The target is Phosphonates import ATP-binding protein PhnC 1.

Target sequence: MSVHLTQLGHSYGEQRALSDISLDIQAGEQVALIGPSGCGKTTLLRLIGTQMIPTEGKVQVLEEDPSQLDTAALRDLRQRIATIPQHLGLVPNVRVIRNVLNGGLGKQGLISTLRQAIFPTRQERSRAYELLDRAGIGEKLYDRTDSLSGGQQQRVAVARALYQQPSIILADEPVSAVDPTRARDMIKLLIELSKQEELTLIVSIHNLELAREFFPRLIGLRAGELAFDSSVSELSDQQCKELYQLDDDA

Starting minibinder sequence: MKELLDLLFKVMSEMLSPENQEKLKQIFEKHSEEKQMEFFLRAYENSDEYDDPDEFLEAMEEELNQ

The predicted pose of the binder on its target:
Amino acid sequence: MSVHLTQLGHSYGEQRALSDISLDIQAGEQVALIGPSGCGKTTLLRLIGTQMIPTEGKVQVLEEDPSQLDTAALRDLRQRIATIPQHLGLVPNVRVIRNVLNGGLGKQGLISTLRQAIFPTRQERSRAYELLDRAGIGEKLYDRTDSLSGGQQQRVAVARALYQQPSIILADEPVSAVDPTRARDMIKLLIELSKQEELTLIVSIHNLELAREFFPRLIGLRAGELAFDSSVSELSDQQCKELYQLDDDA
Amino acid sequence: MKELLDLLFKVMSEMLSPENQEKLKQIFEKHSEEKQMEFFLRAYENSDEYDDPDEFLEAMEEELNQ
């Protein structure tokens, strides 16, 4: 069990972002989180990523309740959860290897971080190469990051996430600002690598057609509530239409 | 800055041969804190091109003397 939500709710002051969300995500699943803007997708991902404590209900991630953990244990849990941000967050004026190695910073103490900054070990360089090779750009290990195409930079961000050695990858609208071809390639890469590494993958996607094409399970949110949680084969066109509209019979 | 440079110096010295530990010390005694920081920034940018830290220091010593 990677994620277990029990009657989960969350409010920012008086504004309720999520209400009564109950669901389970098993280890190794690939799940798309869909719904209209402002429906609670980012808030849900932040709660699963342990970035905040819910105002109601319970969250369990990797069989741990983040609200019951001390600071050190919470840091250890977060290190098992990798996040791929929408803008990738790459450092443009360093070599690709440095961006990949940054995936390990959360697990390292100050001395190890400084040593790696001064001189990466052969093992570190070899692991970075291996992950980039799996992402299809191993030959770019020593290239400057700002010399890469947008699609190549996406692959670097994926390798950085894998370098962290996570059990869960969370991607919050990783393709919202890219052309359709690049969006398709990115989703395909995430699915393939998460299956190979037996990782749990949860991706917030605005594009319904990409979600239905690549993900075996779709979770729909509307107005902070769970609209459906369904396998892609059982999901009807009407359910998807209703997710983005209040009433289609007008 | 001085505290960070002292720590970086210590960390790098532990990777080096005794001969090159002394070279690093002499390089740092000859150069401003700004130049010392540039050395570590160059390591961050380029050290992955070398097989070991001693080779890297020797290459950087040549560059700093220019």

Every structure and every effect on binding described here came from computational prediction, not from a laboratory test.

N46W, Y50D and D52M, applied to the starting binder, yielded a far looser predicted binder. Loop residue Y50 had rested against the target's F119, while N46 and D52 had only grazed target R95 and F119, respectively. The variant could not be placed reliably on the target. Trading an aromatic contact for a charge may have hurt, but the three mutations could not be separated. The starting design remained the template, the best design so far.

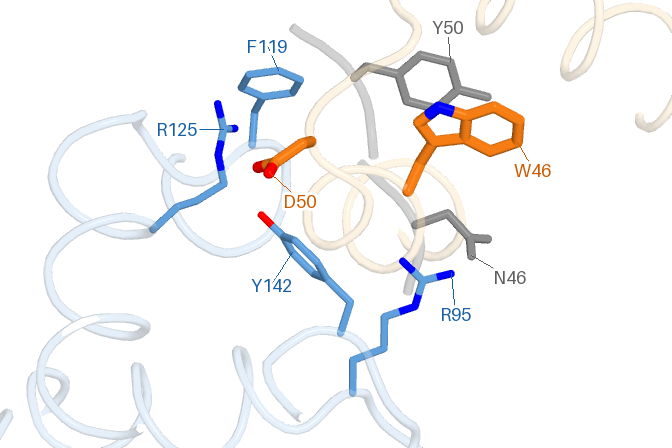
Y50D and N46W, overlaid on the earlier pose near target R95, F119, R125 and Y142, with old side chains gray, new ones orange and target residues blue. Only one of the repeated predictions is pictured each time, with dashes for its possible hydrogen bonds; the text counts only contacts that most of the models share.

Predicted affinity with M12F was essentially unaltered. In helix 1, phenylalanine lay against target I118 as methionine had, while the binder's V11 lost touch with target L114. Either hydrophobic side chain seemed to serve, and M12 stayed.

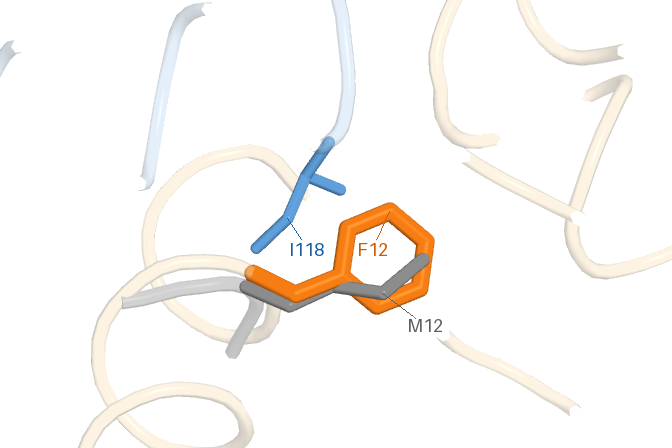
M12F beside target I118.

Introducing E45Q and D48A into helix 3 raised the predicted affinity. D48 had formed a salt bridge with target R95 and touched I97 and Y142. Alanine kept the I97 contact, added target P120 and hydrogen-bonded to Y142 through the backbone, while position 45 still only brushed R95. The binder's N46 gained a hydrogen bond to R95, and E49 exchanged its R95 salt bridge for packing on Y142. A small nonpolar residue may suit the I97 and P120 surface well enough to outweigh two lost salt bridges, though neither mutation was tried alone. Both entered the template.

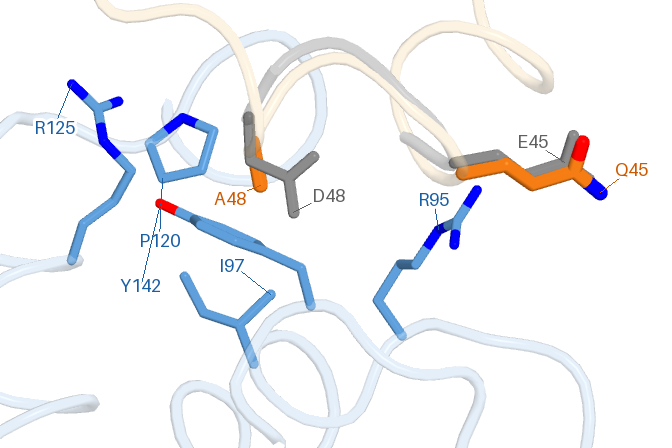
D48A and E45Q with target R95, I97, P120, R125 and Y142.

As a variant of the template, Y44E with D52K and P53V was a much weaker predicted binder. Y44 in helix 3 had lain across target V94, R98 and A117, with a backbone hydrogen bond to R98. P53 in helix 4 had leaned on target F119, which D52 hardly reached. No dependable complex emerged. Glutamate would poorly replace the ring's broad packing, but the other mutations may have contributed. All three were dropped.

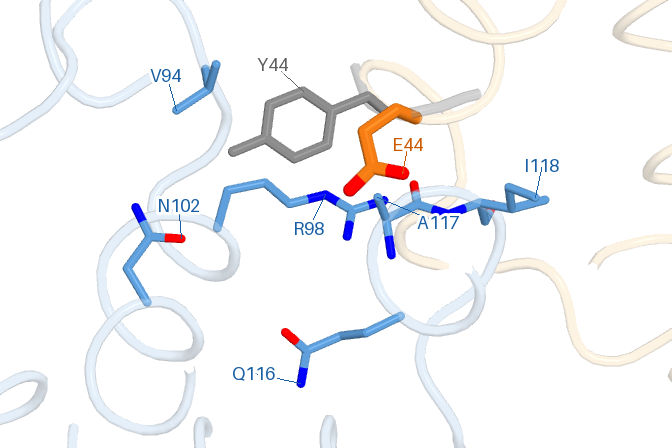
Y44E, overlaid on the earlier pose, with target V94, R98, N102, Q116, A117 and I118.

F40M was likely a major setback, according to the prediction. F40 in helix 3 had pressed against target I118, whereas methionine held no steady contact. Hydrogen bonds from binder A43 to target R98 and from binder N46 to target R95 also disappeared. The rigid ring probably helped seat this whole stretch of helix, so hydrophobicity alone was not enough. F40 was retained.

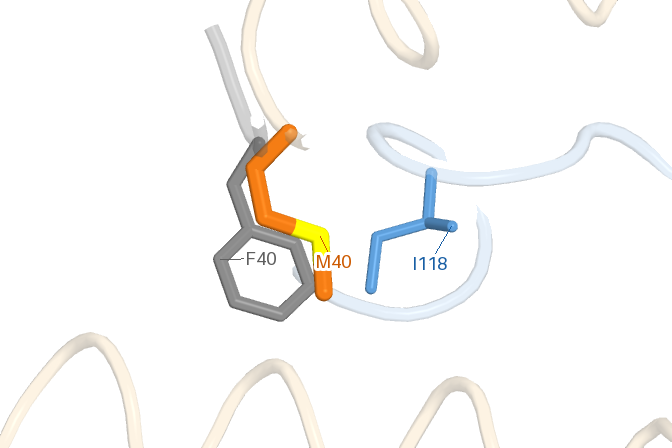
F40M near target I118.

Once E49M was made, the modelled interaction was strengthened. In the template, this helix 3 glutamate touched target Y142 but no longer paired with R95. Methionine packed against both. A flexible nonpolar chain plausibly fitted the tyrosine ring and the arginine's hydrocarbon stem better than an unpaired charge did. M49 joined the template.

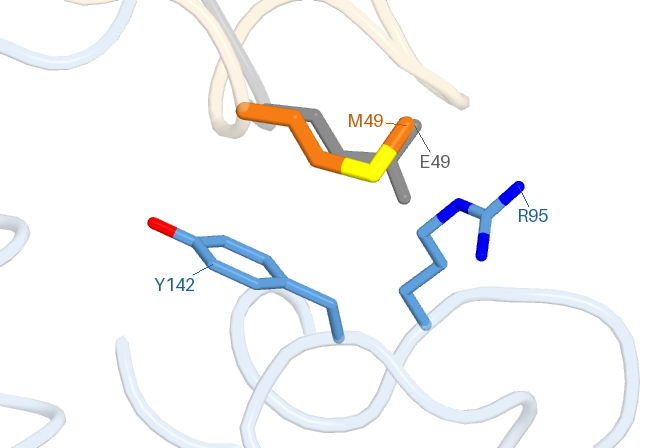
E49M with target R95 and Y142.

S47I, applied to this template, yielded a much looser predicted binder. S47 in helix 3 had hydrogen-bonded to target R98 and the backbone of I118, while touching F119. With isoleucine, the binding arrangement became uncertain. Removing the hydroxyl and adding a branched side chain probably disrupted a tight polar site, and serine was kept.

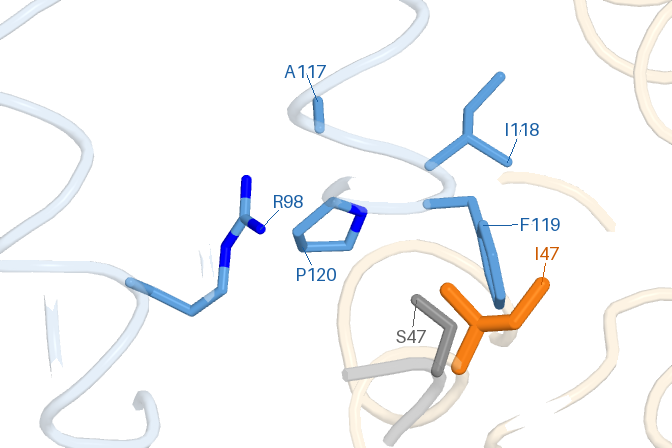
S47I among target R98, A117, I118, F119 and P120.

Predicted affinity with M12F, L41K and N46D was improved. Position 12 again packed against target I118, and position 41 in helix 3 made no lasting target contact as either residue. At position 46, the hydrogen bond to target R95 became a salt bridge. That charge pairing was the most visible explanation, especially as M12F had been neutral earlier, but N46D was never isolated. All three were carried forward.

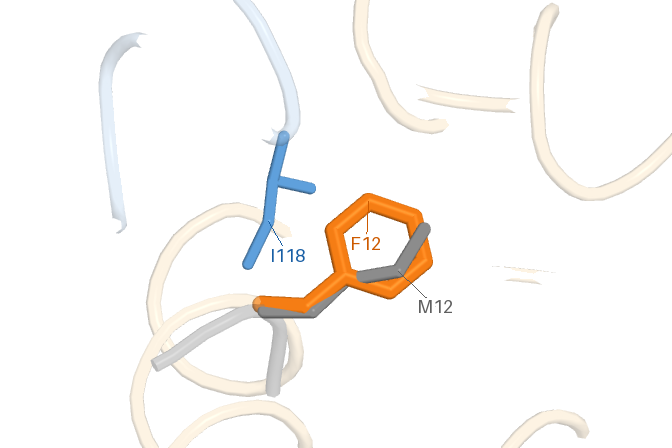
M12F next to target I118.

Introducing V11I kept the predicted affinity about where it was. V11 in helix 1 touched target I111, R115 and I118, and the longer isoleucine also reached L114. The patch apparently had room for another carbon, but the added contact brought no clear benefit. V11 stayed.

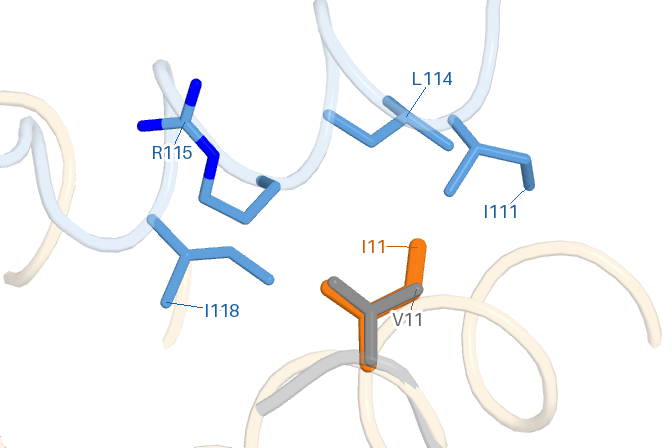
V11I with target I111, L114, R115 and I118.

As a variant of the template, D52T was predicted to bind about equally well. Both side chains at this loop position only skimmed target F119, although the binder's Y50 lost its contact with that ring. The charge at this peripheral site seemed to matter little, and the template was unchanged.

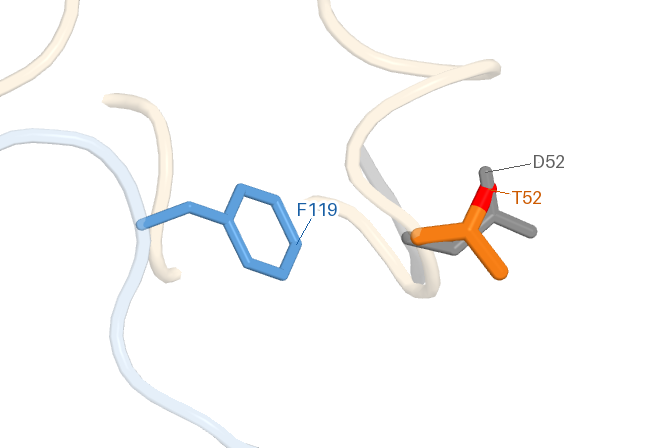
D52T near target F119.

M15Y with F40Y and D46W was likely a severe setback for predicted binding. M15 in helix 1 had nestled against target R115, I118 and F119, F40 had met I118, and D46 had paired with R95. No credible placement was found. The mutations enlarged two packing residues and removed a charge partner, any of which could have been responsible. None was kept.

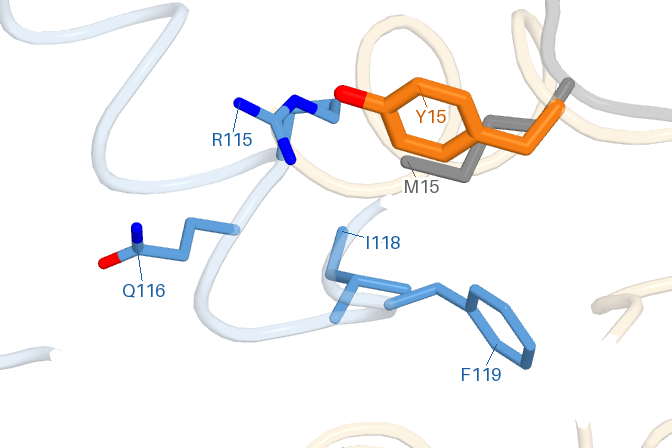
M15Y, overlaid on the earlier pose, with target R115, Q116, I118 and F119.

Once A43L, D46E and A48G were made, the modelled interaction was badly undermined. In helix 3, A43 had touched target I118 and bonded to R98 through the backbone, and D46 had bridged to R95. A48 had packed on target I97 and P120, with backbone hydrogen bonds to R125 and Y142. The variant had no trustworthy pose. Leucine may have crowded the interface, glutamate may have misplaced the charge, or glycine may have loosened the helix. The set was discarded.

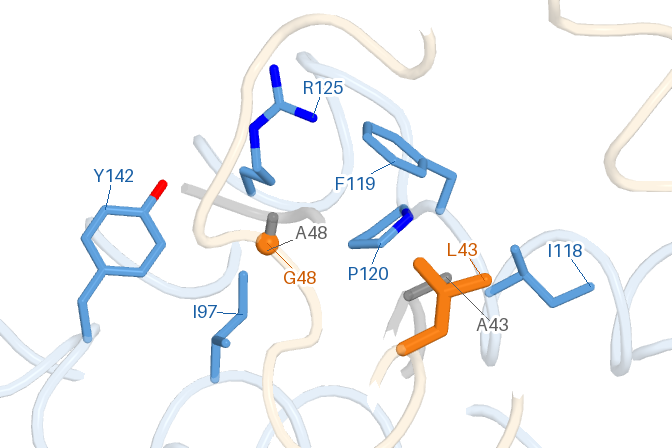
A48G and A43L with target I97, I118, F119, P120, R125 and Y142.

M15W, applied alone, yielded a far looser predicted binder. Methionine's contacts with target R115, I118 and F119 gave way to an unresolved binding arrangement. Together with the variant containing M15Y, this suggested that the site accommodates a slender, flexible chain better than a bulky ring. M15 remained.

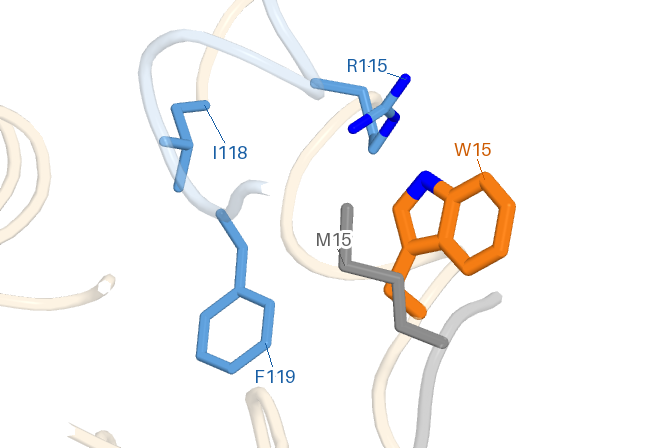
M15W with target R115, I118 and F119.

Predicted affinity with L57F was largely unaltered. Neither side chain at this helix 4 position engaged the target steadily. The binder's Y50 again lost contact with target F119 at no evident cost, and the mutation was not adopted.

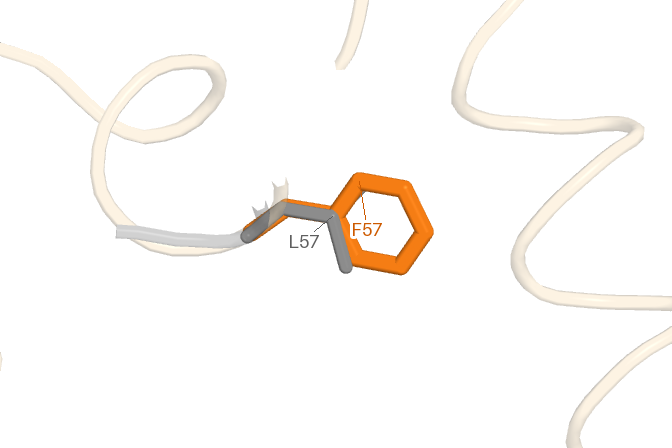
L57F, with no target residue close enough to be drawn.

Introducing Y50F left the expected affinity much the same. Phenylalanine preserved the loop's packing on target F119, while a backbone hydrogen bond to target R125 was no longer seen. Neither that bond nor the tyrosine hydroxyl appeared essential. Y50 stayed.

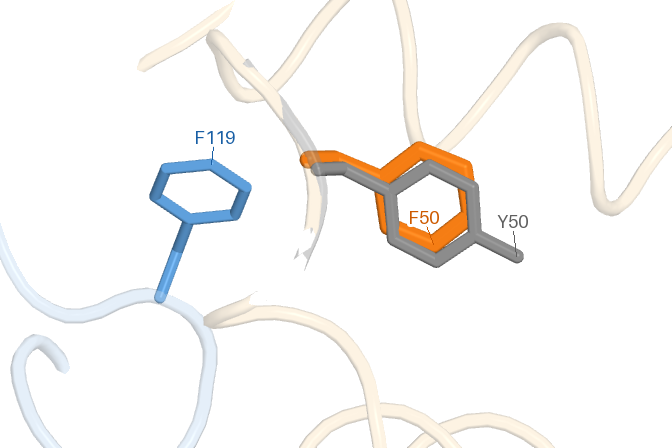
Y50F beside target F119.

As a variant of the template, Q45R with A48K and P53I was a far weaker predicted binder. Q45 had hydrogen-bonded to the backbone of target N93 and, through its own backbone, to R95. A48 had fitted against target I97 and P120, and P53 against F119. The complex could not be modelled with confidence. Two long positive side chains may have been crowded or repelled near the target's arginines, although losing the proline could also have mattered. These mutations were rejected.

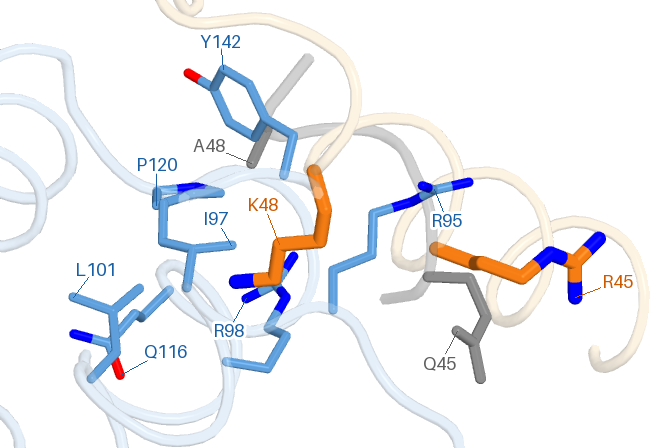
A48K and Q45R, overlaid on the earlier pose, with target R95, I97, R98, L101, Q116, P120 and Y142.

The best design overall carried M12F, L41K, E45Q, N46D, D48A and E49M. It was predicted to bind far better than the starting design, with a confidently modelled interface.

Final sequence: MKELLDLLFKVFSEMLSPENQEKLKQIFEKHSEEKQMEFFKRAYQDSAMYDDPDEFLEAMEEELNQ

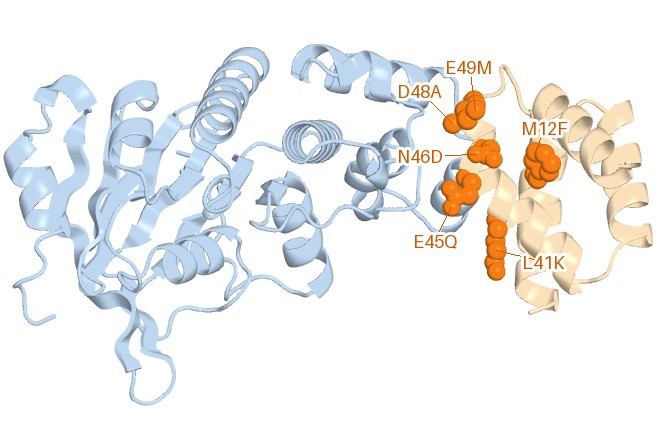
The final complex, with the target pale blue, the binder pale orange and side chains that differ from the start shown as orange spheres.

For this target, the predictions favored hydrophobic coverage of I111, L114, I118 and F119. Binder L7, L8, V11, F12 and M15 supplied it from helix 1, joined by F40, Y50, P53 and F56. Positions 11, 12 and 50 tolerated conservative swaps, whereas 15 preferred flexible methionine and 40 preferred phenylalanine.

Helix 3 carried most of the polar recognition. The favored arrangement had small A43, aromatic Y44 and the S47 hydroxyl around target R98, with Q45 and acidic D46 at R95. Small A48 lay against target I97 and P120, and nonpolar M49 against R95 and Y142.

The predictions argued most directly against tryptophan at 15, methionine at 40 and isoleucine at 47. Bulk at 43 or 46, charge at 44 or 50, positive residues at 45 or 48, glycine at 48 and replacement of P53 were also suspect, but only on the evidence of combined mutations.